The site on this target, a Nudix hydrolase domain-containing protein from Chromobacteriaceae, posed a problem of mixed chemistry. Acidic and basic side chains lay beside exposed hydrophobic ones, so a binder had to cover greasy surface without leaving charges unpaired. The binder was an antibody Fv, numbered here sequentially along each chain. Every structure, and every judgement of whether binding rose, fell or held, came from computation rather than measurement.

Target sequence: MGDRRLAVARFCFPGGQLEEFGQCEAGLPLPAAQRKQRASIVIIENGRLLLMRRVKPGKEYYVLPGGNIKRNETPAMACVRETREETGLNVWLEEGPLCVLESESRTEHVFVAREHRGMLRLGGPELAKLSPDNHYELVWLDAEALAMVKLRPKSLRPHCLARLGAVDGTRA

Starting Fv: VH: EVQLQQSGPELEKPGASVKISCMASGYTFTYHAINWVKQSNGKSLEWIGNILPGYGVIRYNQKFKDKATLTVDKSSSTAYMQLKSLTSEDSAVYYCARRDNPGPPDDAFQYWGQGTSVTVSS VL: DIVMTQSPATLSVTPGDRVSLSCRASQSIGDKLHWYQQKSHESPRLLIKYASESVIPSRFSGSGSGSDFTLSINSVEPEDVGVYYCQNTYSYPLTFGSGTKLEIK

The predicted pose of the binder on its target:
């Protein structure tokens, strides 16, 4: 964990909960034709979000599992395929994306797993490229931990945090 | 030095509400969730929920979701828990507590307030 | 909810005794088990985290994993009187055991 400061952070949503589904980057007129199209997934288990931790020389950051959208597949299809390849999990998505996020280099289509099954494992082509200078691993972070890490894109944070609030346990 | 200073004892009647405060010092308030714990009759501890002040993210134990409301005031580094519709079953000592390290999602509570006694009498 | 069962409920000992306190989880929780001491009129105090990691150098040690955990005190002293709690942090809701009261004969 880096020395990231969160003393004053701007929230995209009041009270830690989204008011409306799909308000991410809505209404921005962006020239998306030149950006890489990615699909990524929110998977929550036991109040914790699944993330990919990346460590390179001088850098440590976290991303949602996911990958590039191929020709002739929808963002949802890419999300399911990339999740299985990268994490070993089979997922069933909530209808529609949680949000679509724009950055200078990427368009990120973010989906939520309604259900996931299988055994978590690091997979995909990147596994063969592990080295002392290129480390990545799957981790589970709760809201408190998520607030402290460098998340990419950082606009993901309010959306992910909104999904990590909950009511837990069995009615007494 | 991390400190959690709670408000003083409360004596209330059934049906009333009470608001307990927990003032934090010695660390950056917005970086660490405040957890609330109930201790009844000097017995088992029960986790009520937590709130992450910087983002307003709240988790409740289902048992307490209709009883407790968690809030914060970032300008005073103070967390609050309001208990409503008090009954004798709400008579307890209530603690605020903070996790040792915010990174691990399953770390233990290193820092505890001194406790606030709430007594509900008929 | 994960139920944490502690035994015995009360343990009466003589100073110098080596004692063990048991905590059992209703399902496997790995090493996500922590121990607290609470003395009369005080807040809980963290002793052991992650089953076996001592928070302060002391006569207390922890062992176990999965669903069965033990807190050991290698030589009980009078200041050890109090109630000892285990806590699950594997999953929400976080849960505590009902405690073991340690007292001197």
């Amino acid at each position: 964990m880096g020395d990231r400061r969160l003393a004053v952070a701007r929230f995209c949503f009041p009270g830690g909960q989204l008011e409306e589904f799909g308000q991410c980057e809505a209404g921005l007129p962006l020239p998306a034709a030149q950006r890489k199209q990615r699909a990524s997934i929110v998977i929550i288990e036991n109040g914790r979000l699944l993330l990919m931790r990346r460590v390179k020389p001088g850098k440590e950051y976290y991303v949602l599992p996911g990958g590039n959208i191929k020709r002739n597949e929808t963002p949802a299809m890419a999300c399911v395929r990339e999740t299985r390849e990268e994490t070993g999990l089979n997922v069933w998505l909530e209808e529609g994306p949680l949000c679509v996020l724009e950055s200078e280099s990427r368009t990120e289509h973010v989906f939520v797993a309604r259900e996931h099954r299988g055994m978590l494992r690091l997979g995909g082509p990147e596994l063969a490229k592990l080295s002392p200078d290129n480390h990545y691993e799957l981790v589970w972070l709760d809201a408190e931990a998520l607030a402290m890490v460098k998340l990419r894109p950082k606009s993901l944070r309010p959306h992910c945090l909104a999904r990590l609030g909950a009511v837990d346990g069995t009615r007494a | 030095e991390v400190q959690l200073q709670q408000s003083g004892p409360e004596l209330e009647k059934p049906g009333a509400s009470v608001k307990i405060s927990c003032m934090a010092s010695g660390y950056t308030f917005t970086y660490h969730a405040i957890n609330w714990v109930k201790q009844s009759n000097g017995k088992s501890l029960e986790w009520i929920g937590n709130i992450l002040p910087g983002y307003g993210v709240i988790r409740y134990n289902q048992k307490f979701k209709d009883k407790a409301t968690l809030t914060v005031d970032k300008s005073s580094s103070t967390a609050y828990m309001q208990l409503k519709s008090l009954t004798s079953e709400d008579s307890a000592v209530y603690y605020c507590a903070r996790r040792d390290n915010p990174g691990p999602p399953d770390d233990a509570f290193q820092y505890w307030g001194q406790g606030t006694s709430v007594t509900v009498s008929s | 909810d994960i139920v944490m069962t502690q035994s015995p409920a009360t343990l009466s000992v003589t100073p110098g005794d080596r004692v063990s306190l048991s905590c059992r989880a209703s399902q496997s929780i790995g090493d996500k088990l922590h121990w607290y001491q609470q003395k009369s009129h005080e807040s809980p105090r963290l002793l052991i985290k992650y089953a076996s990691e001592s928070v302060i150098p002391s006569r207390f040690s922890g062992s176990g994993s999965g669903s069965d955990f033990t807190l050991s005190i290698n030589s009980v002293e009078p200041e050890d009187v109090g109630v000892y709690y285990c806590q699950n942090t594997y999953s929400y809701p976080l849960t505590f055991g009902s405690g073991t009261k340690l007292e001197i004969k």

In the starting model, the heavy CDRs faced the target's acidic Asp142 and Glu144 and its hydrophobic Met148 and Leu161. Heavy CDR-H3 and light CDR-L3 met at target Arg48. This design was the first lead, and each mutant was made from, and compared with, the current lead.

## Mutant 1: CDR-H2, H3 and L3

The mutant carrying heavy Tyr55His, Pro102Ser and Pro105Gly with light Tyr92Val was predicted to bind far worse. Heavy Tyr55 had rested against target Ala147, Arg157 and Leu161. Heavy Pro102 had covered target Glu144 and Met148, heavy Pro105 had lain against Arg48 and Asp142, and light Tyr92 had hydrogen-bonded to Asp142. The mutant could not be placed reliably on the target. Losing both prolines may have loosened CDR-H3, but no single mutation could be blamed.

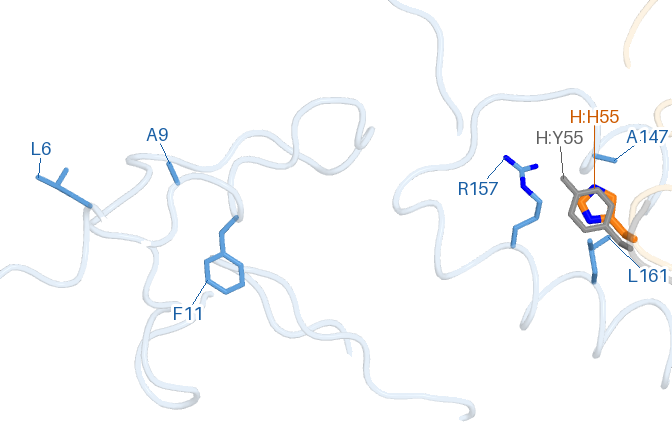
Heavy Tyr55His near target Ala147, Arg157 and Leu161, with the old side chain gray, the new one orange and target residues blue. The close-ups each come from a single predicted structure, whose polar contacts are dashed; only those that persist from model to model count as bonds in the text.

## Mutant 2: heavy 99 and light 90

Put simply, heavy Arg99Thr with light Tyr90Phe made the modelled Fv stick far less tightly. Heavy Arg99 had formed salt bridges with target Asp142 and Glu144, which a short, neutral threonine cannot do. Light Tyr90 had bonded to target Arg48 through its backbone, which phenylalanine retains. The lost charge was therefore the likelier cause, although no dependable pose emerged to check this.

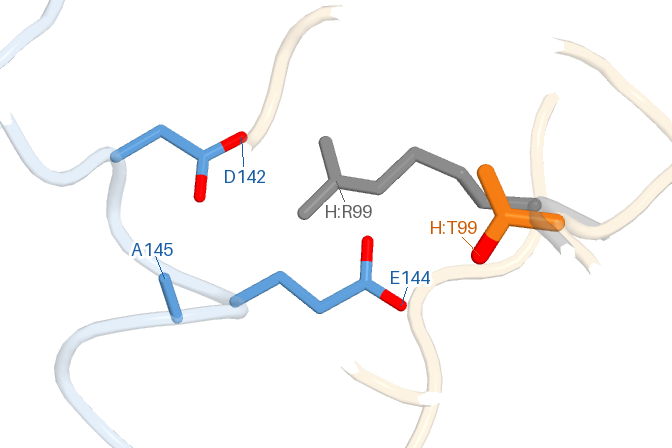
Heavy Arg99Thr laid onto the earlier design's pose, beside target Asp142, Glu144 and Ala145.

## Mutant 3: heavy 55 and 103

Heavy Tyr55Trp and Gly103Leu were assessed together, and the verdict was a predicted gain. Heavy Trp55 kept the contacts with target Arg157 and Leu161 and traded Ala147 for Pro158. Heavy Gly103 had only grazed the target, whereas leucine settled against Ala145, Met148 and Val149. Both larger side chains plausibly buried more nonpolar surface.

The pose also shifted. Heavy Asp107 gained a salt bridge to target Arg48 but approached the like-charged Asp142, light Lys32 came close to Arg48, and heavy Pro102 lost its backbone hydrogen bond to Ala145. This mutant became the current lead.

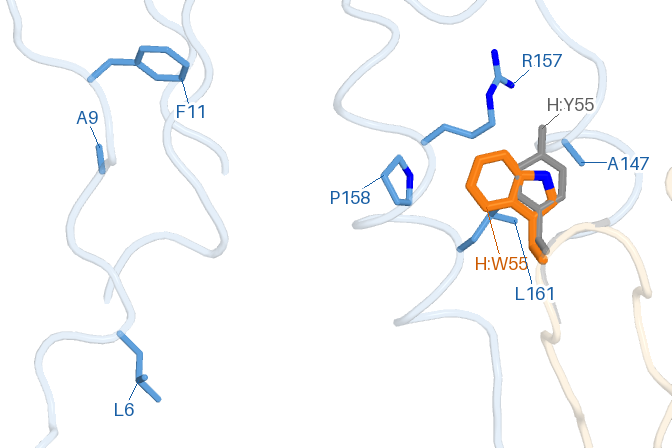
Heavy Tyr55Trp among target Ala147, Arg157, Pro158 and Leu161.

## Mutant 4: light 90 and 93

The light Tyr90Gln and Pro93Ser mutant probably bound about as well as the current lead, going by the prediction. Light Gln90 kept the backbone hydrogen bond to target Arg48 but gave up the tyrosine's contact with Asn46. Light Ser93 lost the proline's hold on target Asp168 and Gly169, and the Fv moved on the target. These contacts appeared to be dispensable, and the lead was unchanged.

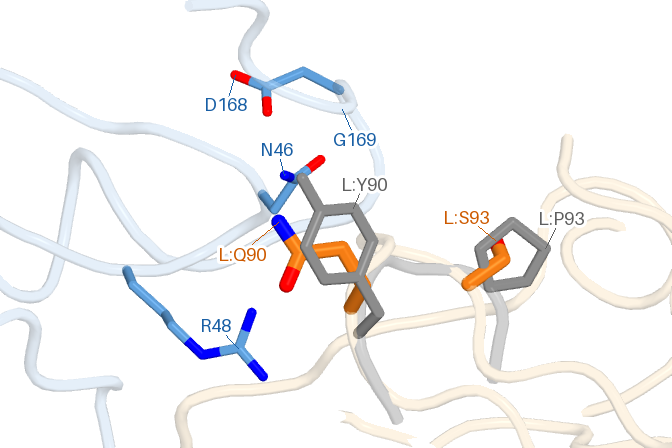
Light Tyr90Gln and Pro93Ser with target Asn46, Arg48, Asp168 and Gly169.

## Mutant 5: heavy 59 and light 89

In short, heavy Arg59Met with light Thr89Asp was expected to weaken binding greatly. Heavy Arg59 had paired with target Asp168 and hydrogen-bonded to the backbone of Leu164, neither of which methionine could reproduce. Light Thr89 had bonded through its backbone to target Arg48. An aspartate might seem to suit that neighbour, but the complex could not be modelled with confidence, and either mutation could have been responsible.

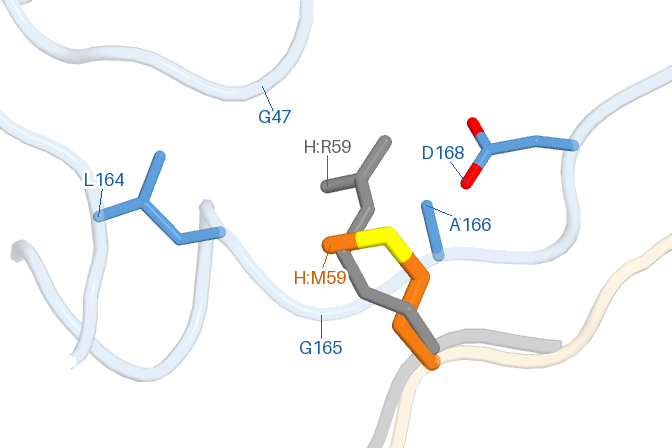
Heavy Arg59Met laid onto the earlier design's pose, near target Leu164 and Asp168.

## Mutant 6: light 90 and 91

For light Tyr90Gln with Ser91Gln, the computed verdict was neutral. Light Gln90 again kept its backbone bond to target Arg48 and lost Asn46, while light Gln91 touched Asn46 as the serine had. Together with mutant 4, this suggested that light position 90 did not need an aromatic ring. Neither mutation was kept.

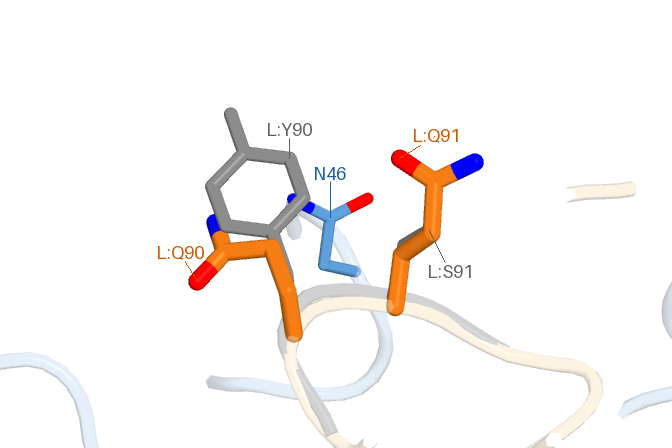
Light Tyr90Gln and Ser91Gln beside target Asn46.

## Mutant 7: heavy 31 and light 55

The heavy Tyr31Asn and light Val55Gly mutant was predicted to bind better. Heavy Tyr31 had leaned on target Met148, while the smaller asparagine only brushed Met148 and Glu144. Light position 55 had no consistent contact with the target before or after. The contacts did not explain the gain. Both mutations were carried into the new lead.

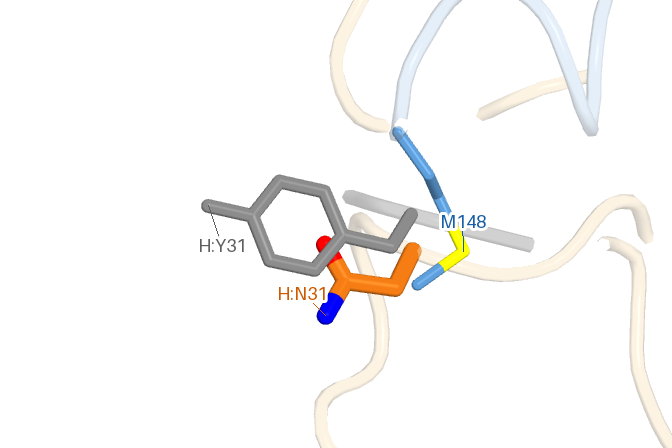
Heavy Tyr31Asn next to target Met148.

## Mutant 8: heavy 103 and light 32

Put simply, heavy Leu103Gly with light Lys32Phe left the Fv with a far weaker predicted grip. Glycine removed the side chain that had met target Val149. Light Lys32 had lain against target Arg48 despite their like charges, so phenylalanine could in principle have relieved a repulsion. No trustworthy pose was found, leaving it unclear whether the lost leucine, the new ring or both did the damage.

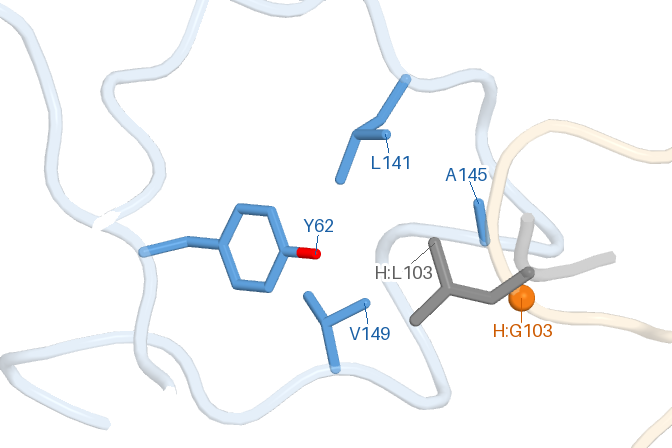
Heavy Leu103Gly with target Tyr62, Leu141, Ala145 and Val149.

## Mutant 9: CDR-H2 and H3

Heavy Leu52Pro, Val57Lys, Arg99Lys and Leu103Tyr were evaluated as a set, and the verdict was a large predicted loss. Heavy Leu52 had contacted target Ala143 and Glu144, heavy Val57 had met Leu161, and heavy Leu103 had met Val149. Lysine preserved the charge at heavy 99 but lacked the broad guanidinium group that had spanned target Asp142 and Glu144. With the binding mode unresolved, these effects could not be separated.

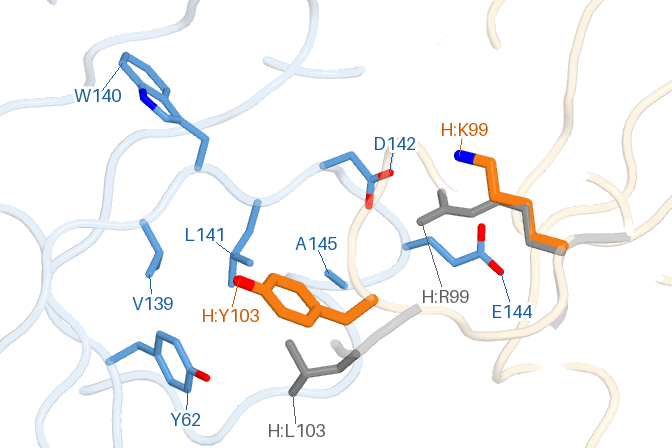
Heavy Leu103Tyr and Arg99Lys laid onto the earlier design's pose, near target Leu141, Asp142, Glu144 and Ala145.

## Mutant 10: heavy CDRs and light 89

The mutant combining heavy Ala33Pro, Leu52Met and Arg99Thr with light Thr89Ser was modelled as binding far worse. The heavy mutations all replaced neighbours of target Glu144. Heavy Ala33 had hydrogen-bonded to it through the backbone, and proline has no amide hydrogen to donate. Threonine again removed the salt bridges of heavy 99, while light Thr89Ser was a milder change beside target Arg48. The model gave no firm placement, plausibly because Glu144 had lost its polar partners.

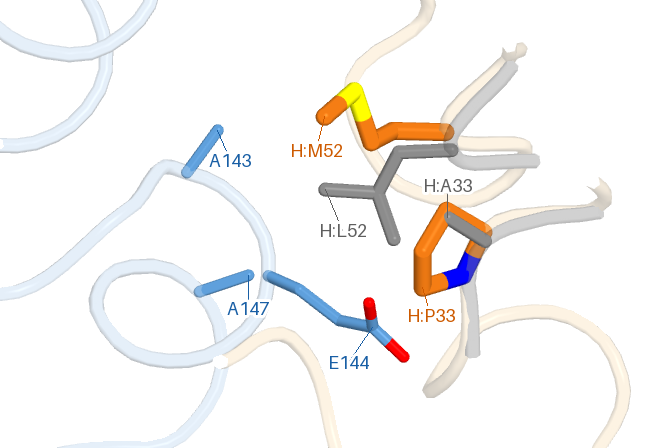
Heavy Leu52Met and Ala33Pro laid onto the earlier design's pose, with target Ala143, Glu144 and Ala147.

## Mutant 11: heavy 52 and 59

In plain terms, heavy Leu52Lys with Arg59Ile was computed to make the Fv stick much less tightly. Lysine put a charge where heavy Leu52 had lain over target Ala143 and Glu144. Isoleucine could not maintain the polar links from heavy 59 to target Leu164 and Asp168. The pose was again uncertain, and offering another positive charge near Glu144 had apparently not compensated.

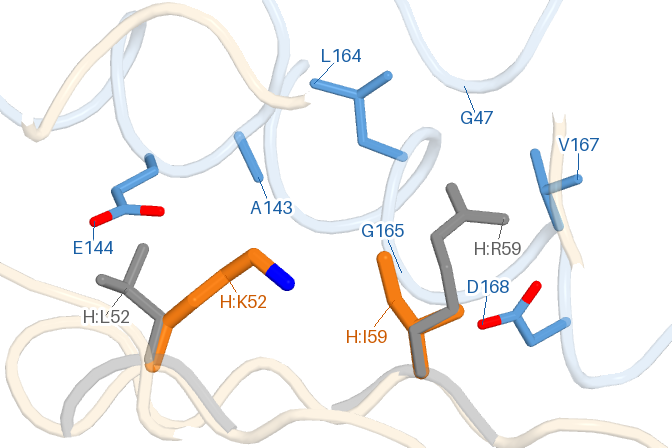
Heavy Leu52Lys and Arg59Ile laid onto the earlier design's pose, near target Ala143, Glu144, Leu164 and Asp168.

## Mutant 12: heavy 55 and 103 revisited

Heavy Trp55Tyr and Leu103Gly reversed the mutations of mutant 3, and the verdict was a predicted loss. Heavy Tyr55 returned from target Pro158 to Ala147, and heavy Gly103 lost Val149. Heavy Pro102 recovered its backbone bond to target Ala145, while the salt bridge from heavy Asp107 to Arg48 disappeared.

This supported the tryptophan and leucine as a pair, without dividing the credit. Since Gly103 still allowed a defined pose here, light Lys32Phe had probably contributed to the larger loss in mutant 8.

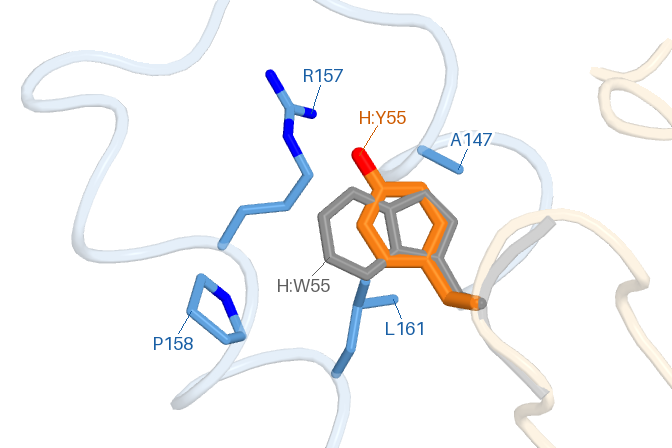
Heavy Trp55Tyr with target Ala147, Arg157, Pro158 and Leu161.

## Mutant 13: heavy 102 and 107

The heavy Pro102His and Asp107Trp mutant was predicted to bind far worse. Heavy His102 no longer held the proline's contacts with target Glu144 and Met148. Heavy Trp107 lay against target Arg48 and Asp142 and hydrogen-bonded to the latter, removing a repulsion but also a salt bridge. The pose shifted, and heavy Val57 left target Leu161 for Ala143. The new contacts seemingly did not repay these losses.

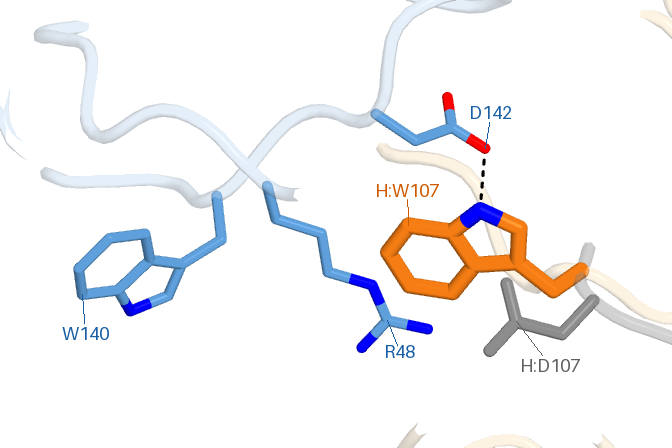
Heavy Asp107Trp beside target Arg48, Trp140 and Asp142.

## Mutant 14: CDR-H3 and L3

Put simply, heavy Pro104Leu and Asp106Ser with light Tyr90Val and Pro93Val made the modelled Fv stick more tightly. Heavy Ser106 hydrogen-bonded to target Arg48, where the aspartate had made no lasting contact. Light Val90 only skimmed target Asn46 and Arg48, and heavy 104 and light 93 had no stable contacts before or after.

In the shifted pose, heavy Pro102 regained its backbone bond to target Ala145 and heavy Pro105 rested on Arg48. Heavy Arg59 lost its bond to Leu164, Leu103 lost Val149, and Asp107 lost its salt bridge. A reseated CDR-H3 may explain the gain, though no mutation was isolated. All four were kept.

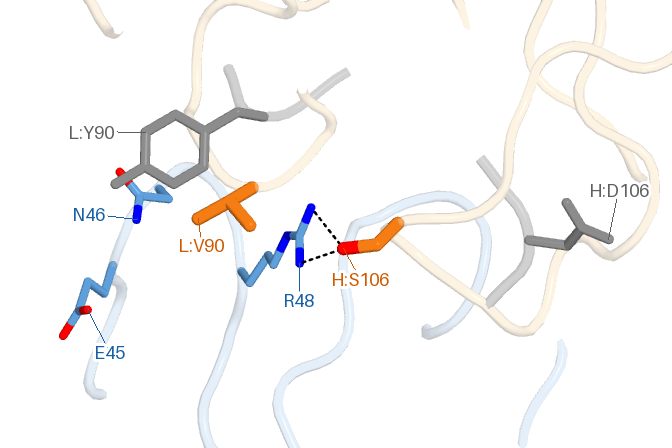
Light Tyr90Val and heavy Asp106Ser near target Glu45, Asn46 and Arg48.

## The resulting design

Mutant 14 was the best design overall, with a confidently modelled interface and far better predicted binding than the start. It carried heavy Tyr31Asn, Tyr55Trp, Gly103Leu, Pro104Leu and Asp106Ser, and light Val55Gly, Tyr90Val and Pro93Val.

Final Fv: VH: EVQLQQSGPELEKPGASVKISCMASGYTFTNHAINWVKQSNGKSLEWIGNILPGWGVIRYNQKFKDKATLTVDKSSSTAYMQLKSLTSEDSAVYYCARRDNPLLPSDAFQYWGQGTSVTVSS VL: DIVMTQSPATLSVTPGDRVSLSCRASQSIGDKLHWYQQKSHESPRLLIKYASESGIPSRFSGSGSGSDFTLSINSVEPEDVGVYYCQNTVSYVLTFGSGTKLEIK

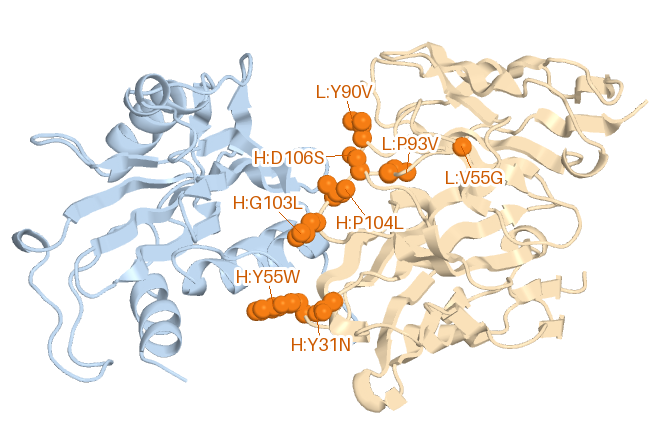
The whole final complex, with the target pale blue, the binder pale orange and side chains that differ from the start as orange spheres.

## What the target wanted

The predictions favored arginine at heavy 99 against target Asp142 and Glu144, supported by the backbone of heavy Ala33 and by heavy Leu52. They favored hydrophobic bulk nearby, with heavy Trp55 over target Arg157, Pro158 and Leu161, heavy Val57 on Ala143 and Leu161, and heavy Pro102 and Leu103 on Met148. Target Arg48 was served by neutral hydrogen-bonding groups, from heavy Ser106 and the backbones of heavy Pro105 and light Thr89. Light position 90 tolerated smaller residues.

The predictions disfavored shrinking heavy 55 and 103 together. Every mutant that replaced heavy Leu52, Arg59, Arg99 or Pro102, or light Thr89, fared far worse, although Arg59 was no longer among the final contacts. Those changes always came with others, so the evidence argued for caution at these positions without proving any one essential.